# Editing a minibinder against a response regulator

The target is a response regulator transcription factor from Gammaproteobacteria, possibly just one domain of it.

Target sequence: IKMRILIAEDDVSQAESIKSWLELDGYTVDWVERGDYAIAAIEQHEYDCILLDRGLPKATGDQVLNTLRKHQSQTPVILITARDSIQD

Starting binder: MEIELILEAPYLRISVKRVKDGFEVFIKEEGEEPVTYRLKDENELAELVERMYKRTKSELIRIVLNTLLALIYVTYFSPEERRKAQEELFQ

Predicted complex (target, then binder):
């Protein structure tokens, strides 16, 4: 498996469903449920795509995104956000 | 609270926003003018992203769009509809 995806999502049911979808198509998928774990994963691996919930426990999705862009500014991110996140 | 799906990748930006009567999708590709679509339901949303997924020549963009499709189907479709769509896309 040549492509690696990080799912940073604390909703277990949603994360497992997304992971299953991607694994059936042959991707390697890491899942973390906390923002600090997401930061650690980003520091240890290069990801081809990151699915990121903005409302993660311990470190927010914004904090994870800021860390990612300082280290790997080109990695694609799918950001799950609330409607009123107007600064995007 | 509404969930807004934002895709940000090199050379491609997609924003999916749930609105009162459907979805508003913003797409910005490198070298092209931004486009905004107004879609009436989740079926049209999935169809738009599936067309982009099938058309792209970039392996990276294909993976990103596949991830977005997974999120769309998990968020807005039933498990049965999700399984059927995946079989049709990846069979």
């Amino acid at each position: 498996i040549k492509m690696r995806i990080l799912i940073a999502e604390d909703d277990v049911s949603q994360a497992e469903s997304i992971k299953s979808w991607l694994e059936l198509d042959g991707y390697t998928v890491d899942w973390v449920e906390r923002g600090d774990y997401a930061i650690a994963a980003i520091e240890q691996h290069e990801y081809d795509c990151i699915l990121l919930d903005r409302g993660l426990p311990k470190a927010t999705g914004d904090q994870v995104l800021n860390t990612l862009r300082k280290h790997q500014s080109q990695t694609p991110v799918i950001l799950i956000t609330a409607r009123d996140s107007i600064q995007d | 609270m509404e969930i807004e799906l934002i895709l940000e990748a090199p050379y491609l930006r997609i924003s999916v926003k749930r609105v009162k009567d459907g979805f508003e999708v913003f797409i910005k590709e490198e070298g092209e003018e931004p486009v905004t679509y107004r879609l009436k339901d989740e079926n049209e949303l999935a169809e738009l992203v599936e067309r982009m997924y099938k058309r792209t020549k970039s392996e990276l963009i294909r993976i990103v769009l596949n991830t977005l499709l997974a999120l769309i189907y998990v968020t807005y479709f039933s498990p049965e509809e999700r399984r059927k769509a995946q079989e049709e896309l990846f069979q």

Every structure here, and every gain, loss or tie, is computed rather than measured.

## L69M

Leu69, in the binder's second helix, only grazes target Trp21. The mutant's predicted affinity seems to match that of its parent, the starting design. Methionine grazes the same ring, so this is probably an even hydrophobic trade.

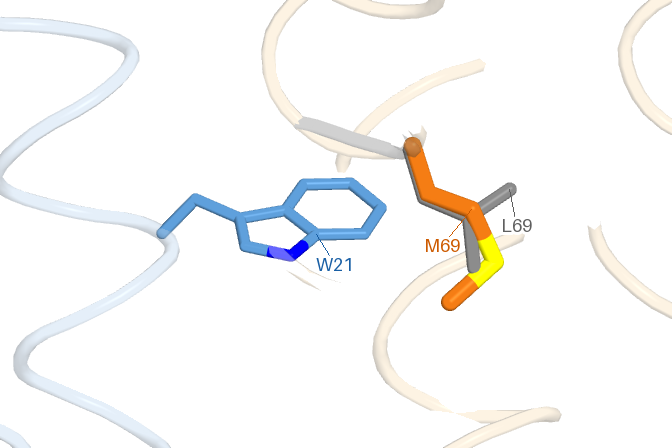
L69M beside target Trp21, with the old side chain gray, the new one orange and target residues blue. Each close-up shows one of several predicted models, with close polar atoms joined by dashes; the text follows the consensus of the predictions, so the two can differ.

## I6V and N66S

Binder Ile6, in the first strand, pairs backbones with target Leu79. Asn66, in the second helix, hydrogen-bonds to target Trp21, Asp25 and Tyr27. The modelled verdict is a probable improvement, and this becomes the parent.

Val6 keeps the pairing, while Ser66 bonds to Asp25 and, through backbone, to Trp21. Binder Tyr53 now reaches target Asp25, and Ile63 reaches target Asp48 and Cys49, although Leu60 and Val64 lose contacts. The smaller serine may let the helix reseat, but neither edit is tested alone.

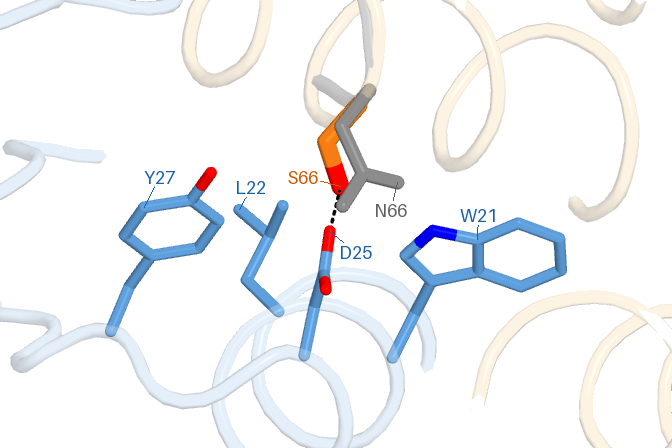
N66S with target Trp21, Leu22, Asp25 and Tyr27.

## E2Y and V74Y

Binder Glu2 pairs backbones with target Arg83, and Val74, in the second helix, rests against target Gln14, Ser17 and Ile18. Relative to the parent, these edits seem to leave predicted complex formation unaffected. Tyr2 keeps the pairing and leans on Arg83. Tyr74 gives up Ile18 but hydrogen-bonds to target Ser13, so gains and losses may cancel.

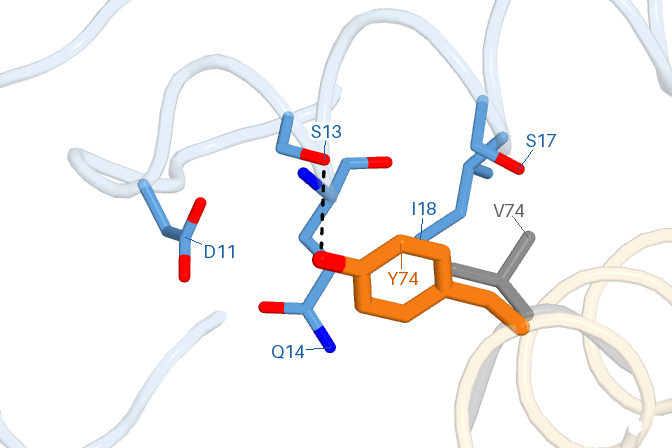
V74Y with target Ser13, Gln14, Ser17 and Ile18.

## T67L

Thr67, in the binder's second helix, sits among target Leu22, Cys49, Leu51 and Ile78. Modelled in complex, the mutant looks no different as a binder. Leucine retains these neighbors except Cys49, and contacts shift elsewhere. Extra hydrophobic bulk apparently buys nothing here.

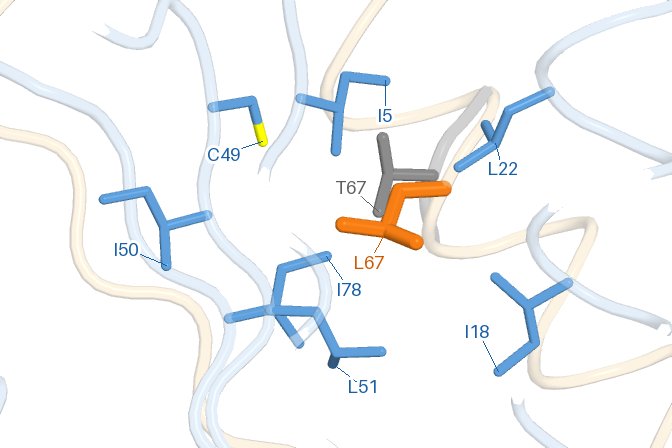
T67L among target Leu22, Cys49, Leu51 and Ile78.

## L68W and F90L

Binder Leu68 skims target Ile78, while Phe90, in the third helix, lies against target Trp21, Leu24 and Asp25. Here's the deal: predicted binding is about the same. Trp68 stays peripheral, and Leu90 loses only Trp21. Other binder residues still cover that ring, which may cushion the loss.

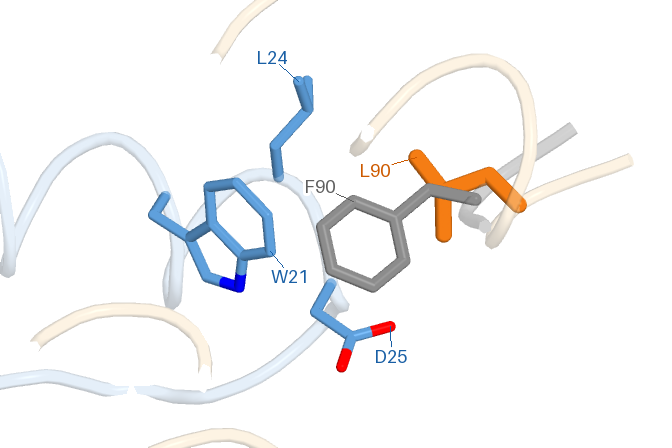
F90L with target Trp21, Leu24 and Asp25.

## E59R

Glu59, in the binder's second helix, hardly reaches target Met3. The mutant is predicted to bind more tightly and becomes the parent. Arg59 settles against Met3, and binder Val64 regains target Cys49. A long, flexible side chain probably suits this edge, and reversing the charge may help with target Asp48 nearby, though no salt bridge appears.

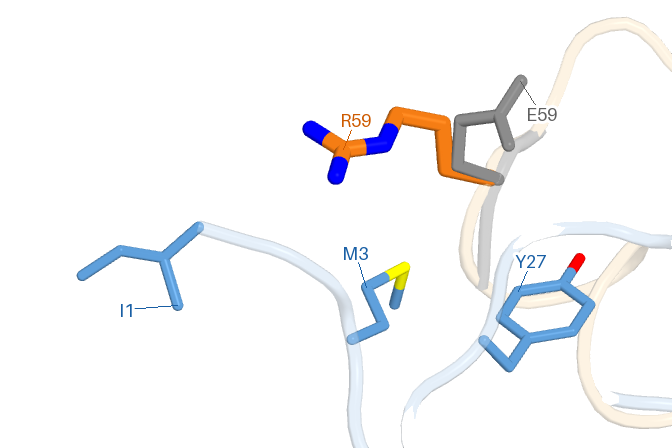
E59R with target Ile1, Met3 and Tyr27.

## R62W and T75Q

Binder Arg62 and Thr75, both in the second helix, brush target Tyr27 and Gln14 respectively. Predicted affinity comes out far below the parent's. The new side chains remain marginal, but binder Pro10, Val64 and Thr67 lose target Gln74, Cys49 and Leu22 respectively. These changes don't explain so large a drop, and neither edit can be singled out.

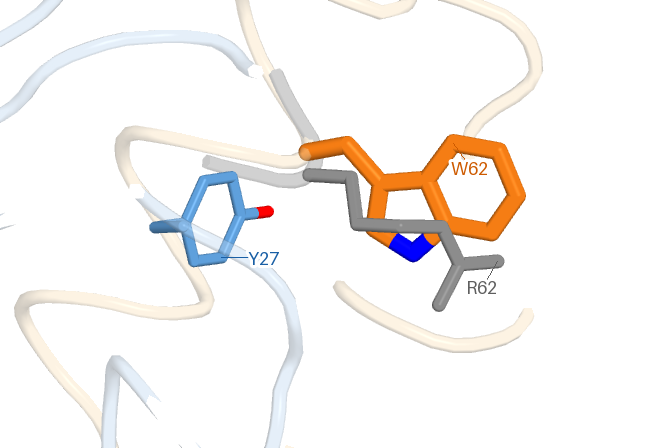
R62W beside target Tyr27.

## P10R

Pro10, in the loop after the binder's first strand, touches target Gln74. The prediction is a probable wash. Arginine finds no lasting partner, suggesting that the proline's contact contributes little.

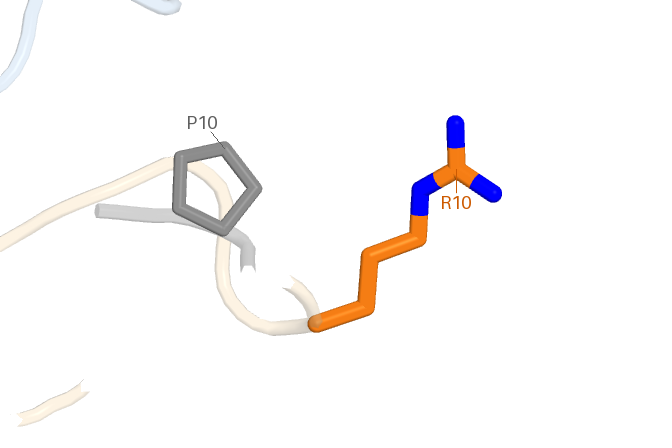
P10R, with the old binder overlaid on the new pose and no target residue close enough to draw.

## R59W

Binder Arg59 lies against target Met3. Relative to the parent, this edit is predicted to disfavor complex formation. Tryptophan also contacts Met3, so simply reaching it is evidently not enough. Arginine's charge or flexibility may be what matters.

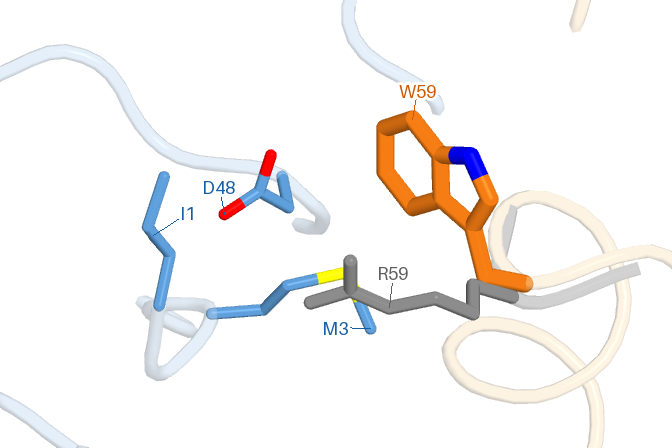
R59W with target Ile1, Met3 and Asp48.

## E2Q

Glu2, early in the binder's first strand, pairs backbones with target Arg83. The modelled mutant seems neither stronger nor weaker as a binder. Gln2 bonds to target Thr81 instead, so this end of the strand seems adaptable and its negative charge dispensable.

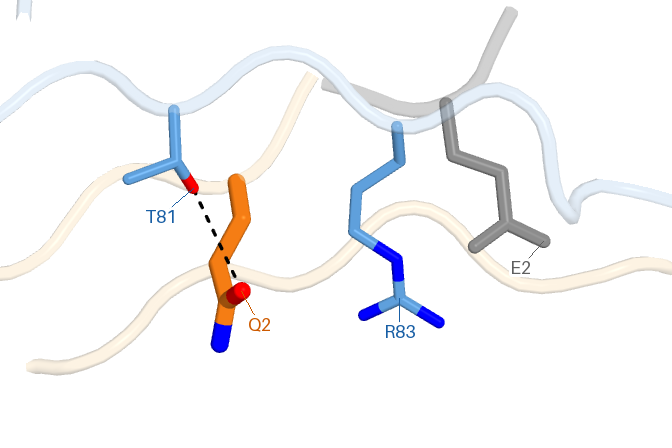
E2Q near target Thr81 and Arg83, with the old binder overlaid on the new pose.

## M1D and A70I

The binder's terminal Met1 touches target Ala82, and Ala70, in the second helix, nestles against target Ile18, Trp21 and Leu22. The upshot is worse predicted binding.

Asp1 has no stable contact. Ile70 keeps alanine's neighbors, but binder Tyr53 loses target Asp25, and Ile63 loses target Ile5 and Asp48, while other contacts form. Isoleucine's bulk may displace the helix, though M1D could also be responsible.

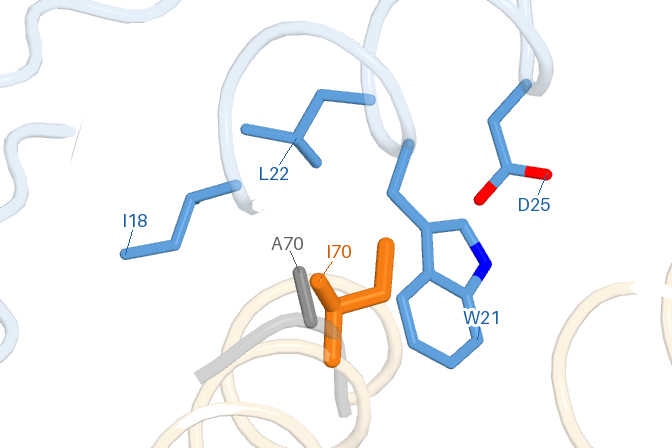
A70I with target Ile18, Trp21, Leu22 and Asp25.

## L71E and Y73W

In the binder's second helix, Leu71 contacts target Ile80 and Tyr73 contacts target Trp21. This mutant is expected to bind more loosely than the parent.

Trp73 stays on Trp21, but Glu71 moves to target Ile18, and binder Leu7, Ala9 and Pro10 lose their contacts. A carboxylate among hydrophobic side chains is a plausible cause, although it isn't tested separately.

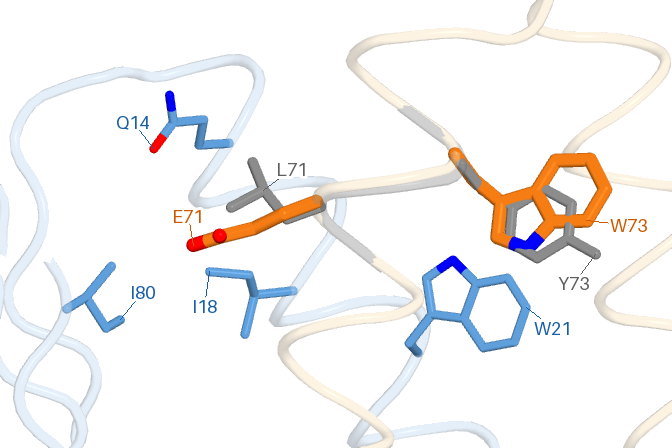
L71E and Y73W with target Gln14, Ile18, Trp21 and Ile80, the old binder overlaid on the new pose.

## E4D

Glu4, in the binder's first strand, pairs backbones with target Thr81. Predicted affinity appears level with the parent's. Asp4 keeps the pairing and adds a salt bridge to target Arg83, perhaps too exposed to water to be worth much.

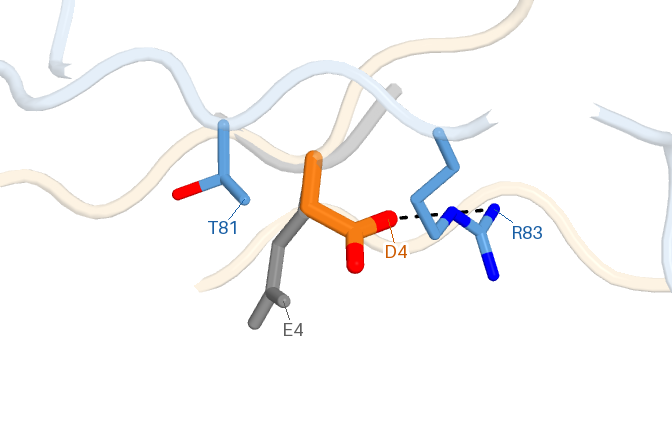
E4D with target Thr81 and Arg83.

## V6M

Binder Val6 makes a backbone hydrogen bond with target Leu79. The computed result is probably a tie. Methionine preserves the bond, though binder Glu2 lets go of target Arg83. Position 6 works through its backbone, which likely explains the tolerance.

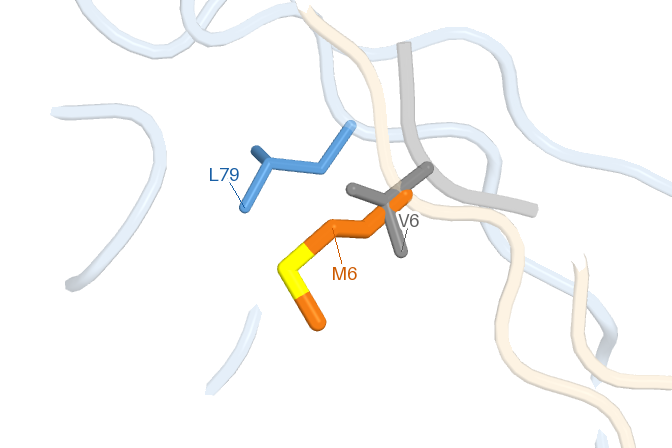
V6M beside target Leu79.

## R59Y

The parent's Arg59 rests on target Met3. This edit seems to make the predicted complex less favorable. Tyrosine still meets Met3, while binder Val64 loses target Cys49. As with tryptophan, a rigid, neutral ring appears to be a poor substitute for arginine.

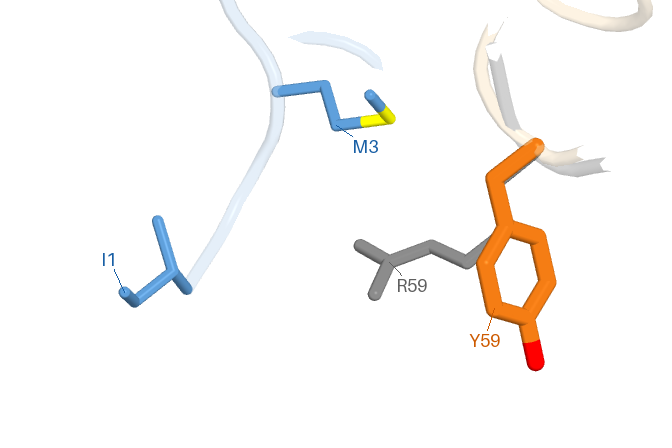
R59Y with target Ile1 and Met3.

## A9K and A70G

Binder Ala9 ends the first strand against target Pro76, and Ala70 contacts target Ile18, Trp21 and Leu22. In the model, the mutant binds much as the parent does.

Lys9 has no persistent partner, and Gly70 trades its packing for a backbone hydrogen bond to target Ser17. Binder Leu7, Glu8 and Pro10 lose contacts, but Ile63 and Val64 reach target Ile78, which may compensate.

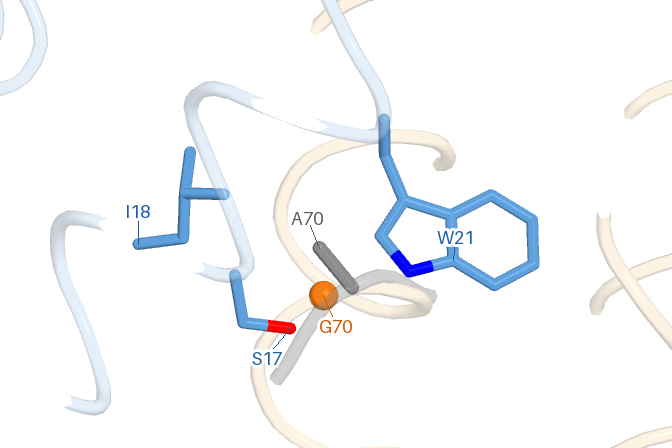
A70G with target Ser17, Ile18 and Trp21, the old binder overlaid on the new pose.

## E4I

Binder Glu4 hydrogen-bonds to target Thr81, backbone to backbone. Here's how it goes: predicted binding hardly changes. Ile4 only skims target Leu79, Ile80 and Thr81, and the backbone bonds at binder positions 2 and 4 disappear. This end of the strand can apparently loosen at little cost.

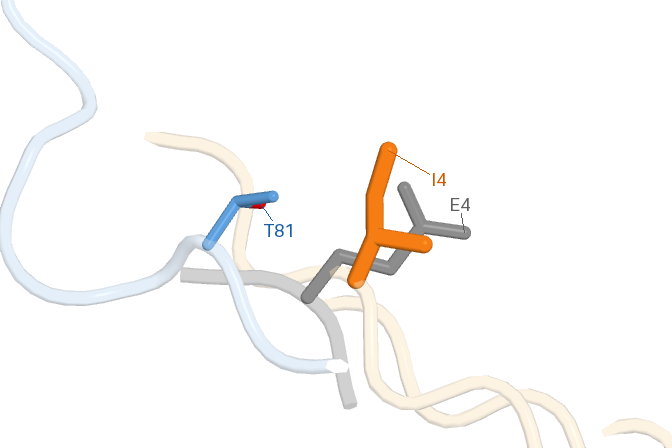
E4I beside target Thr81.

## Y53M

Tyr53, in the binder's first helix, hydrogen-bonds to target Asp25. The mutant is computed to be a looser binder than the parent. Methionine holds no target contact, and binder Thr67, Ala70 and Ala85 lose target Leu22, Ile18 and Trp21 respectively. The tyrosine hydroxyl likely helps hold the binder against this target helix.

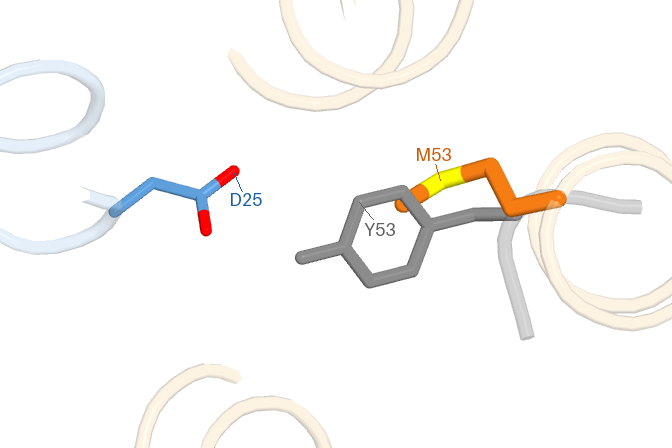
Y53M near target Asp25.

## What this target wants

The best design overall carries I6V, N66S and E59R. It is predicted to bind better than the start, with a confidently modelled interface.

Final binder: MEIELVLEAPYLRISVKRVKDGFEVFIKEEGEEPVTYRLKDENELAELVERMYKRTKSRLIRIVLSTLLALIYVTYFSPEERRKAQEELFQ

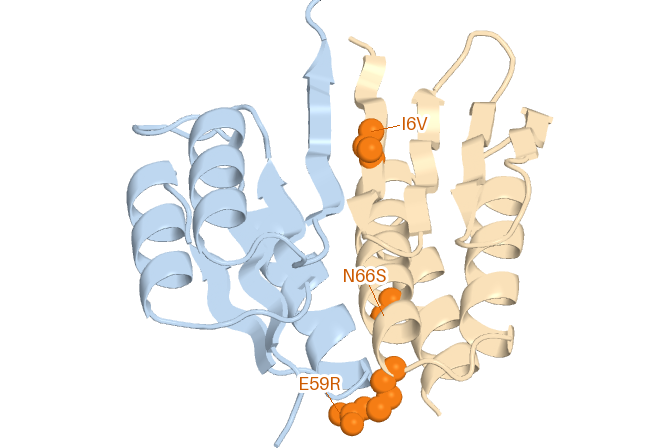
The whole final complex, with the target pale blue, the binder pale orange and side chains that differ from the start as orange spheres.

The predictions favor a binder strand that pairs with the target's Val77 to Arg83 stretch through positions 2, 4, 6 and 8. The side chains tried at 2, 4 and 6 are largely interchangeable, and an added salt bridge brings no evident gain.

Alongside that strand, binder Ile63, Val64, Thr67, Ala70, Leu71 and Val74 cover a mostly hydrophobic target surface that includes Ile18, Leu22, Cys49, Leu51, Ile78 and Ile80. Binder Leu69, Tyr73 and the third helix surround target Trp21. The models favor keeping this face mainly nonpolar, with threonine or leucine at 67 and probably a small residue at 70.

At the edges, they favor hydrogen-bond donors for target Asp25, namely Tyr53 and Ser66, and arginine at 59 beside target Met3. They disfavor aromatic rings at 59 and methionine at 53. Bulk at 70 and charge at 71 are suspect, though each is tried only with a second edit. Above all, the predictions argue against combining R62W with T75Q, even though both positions look peripheral.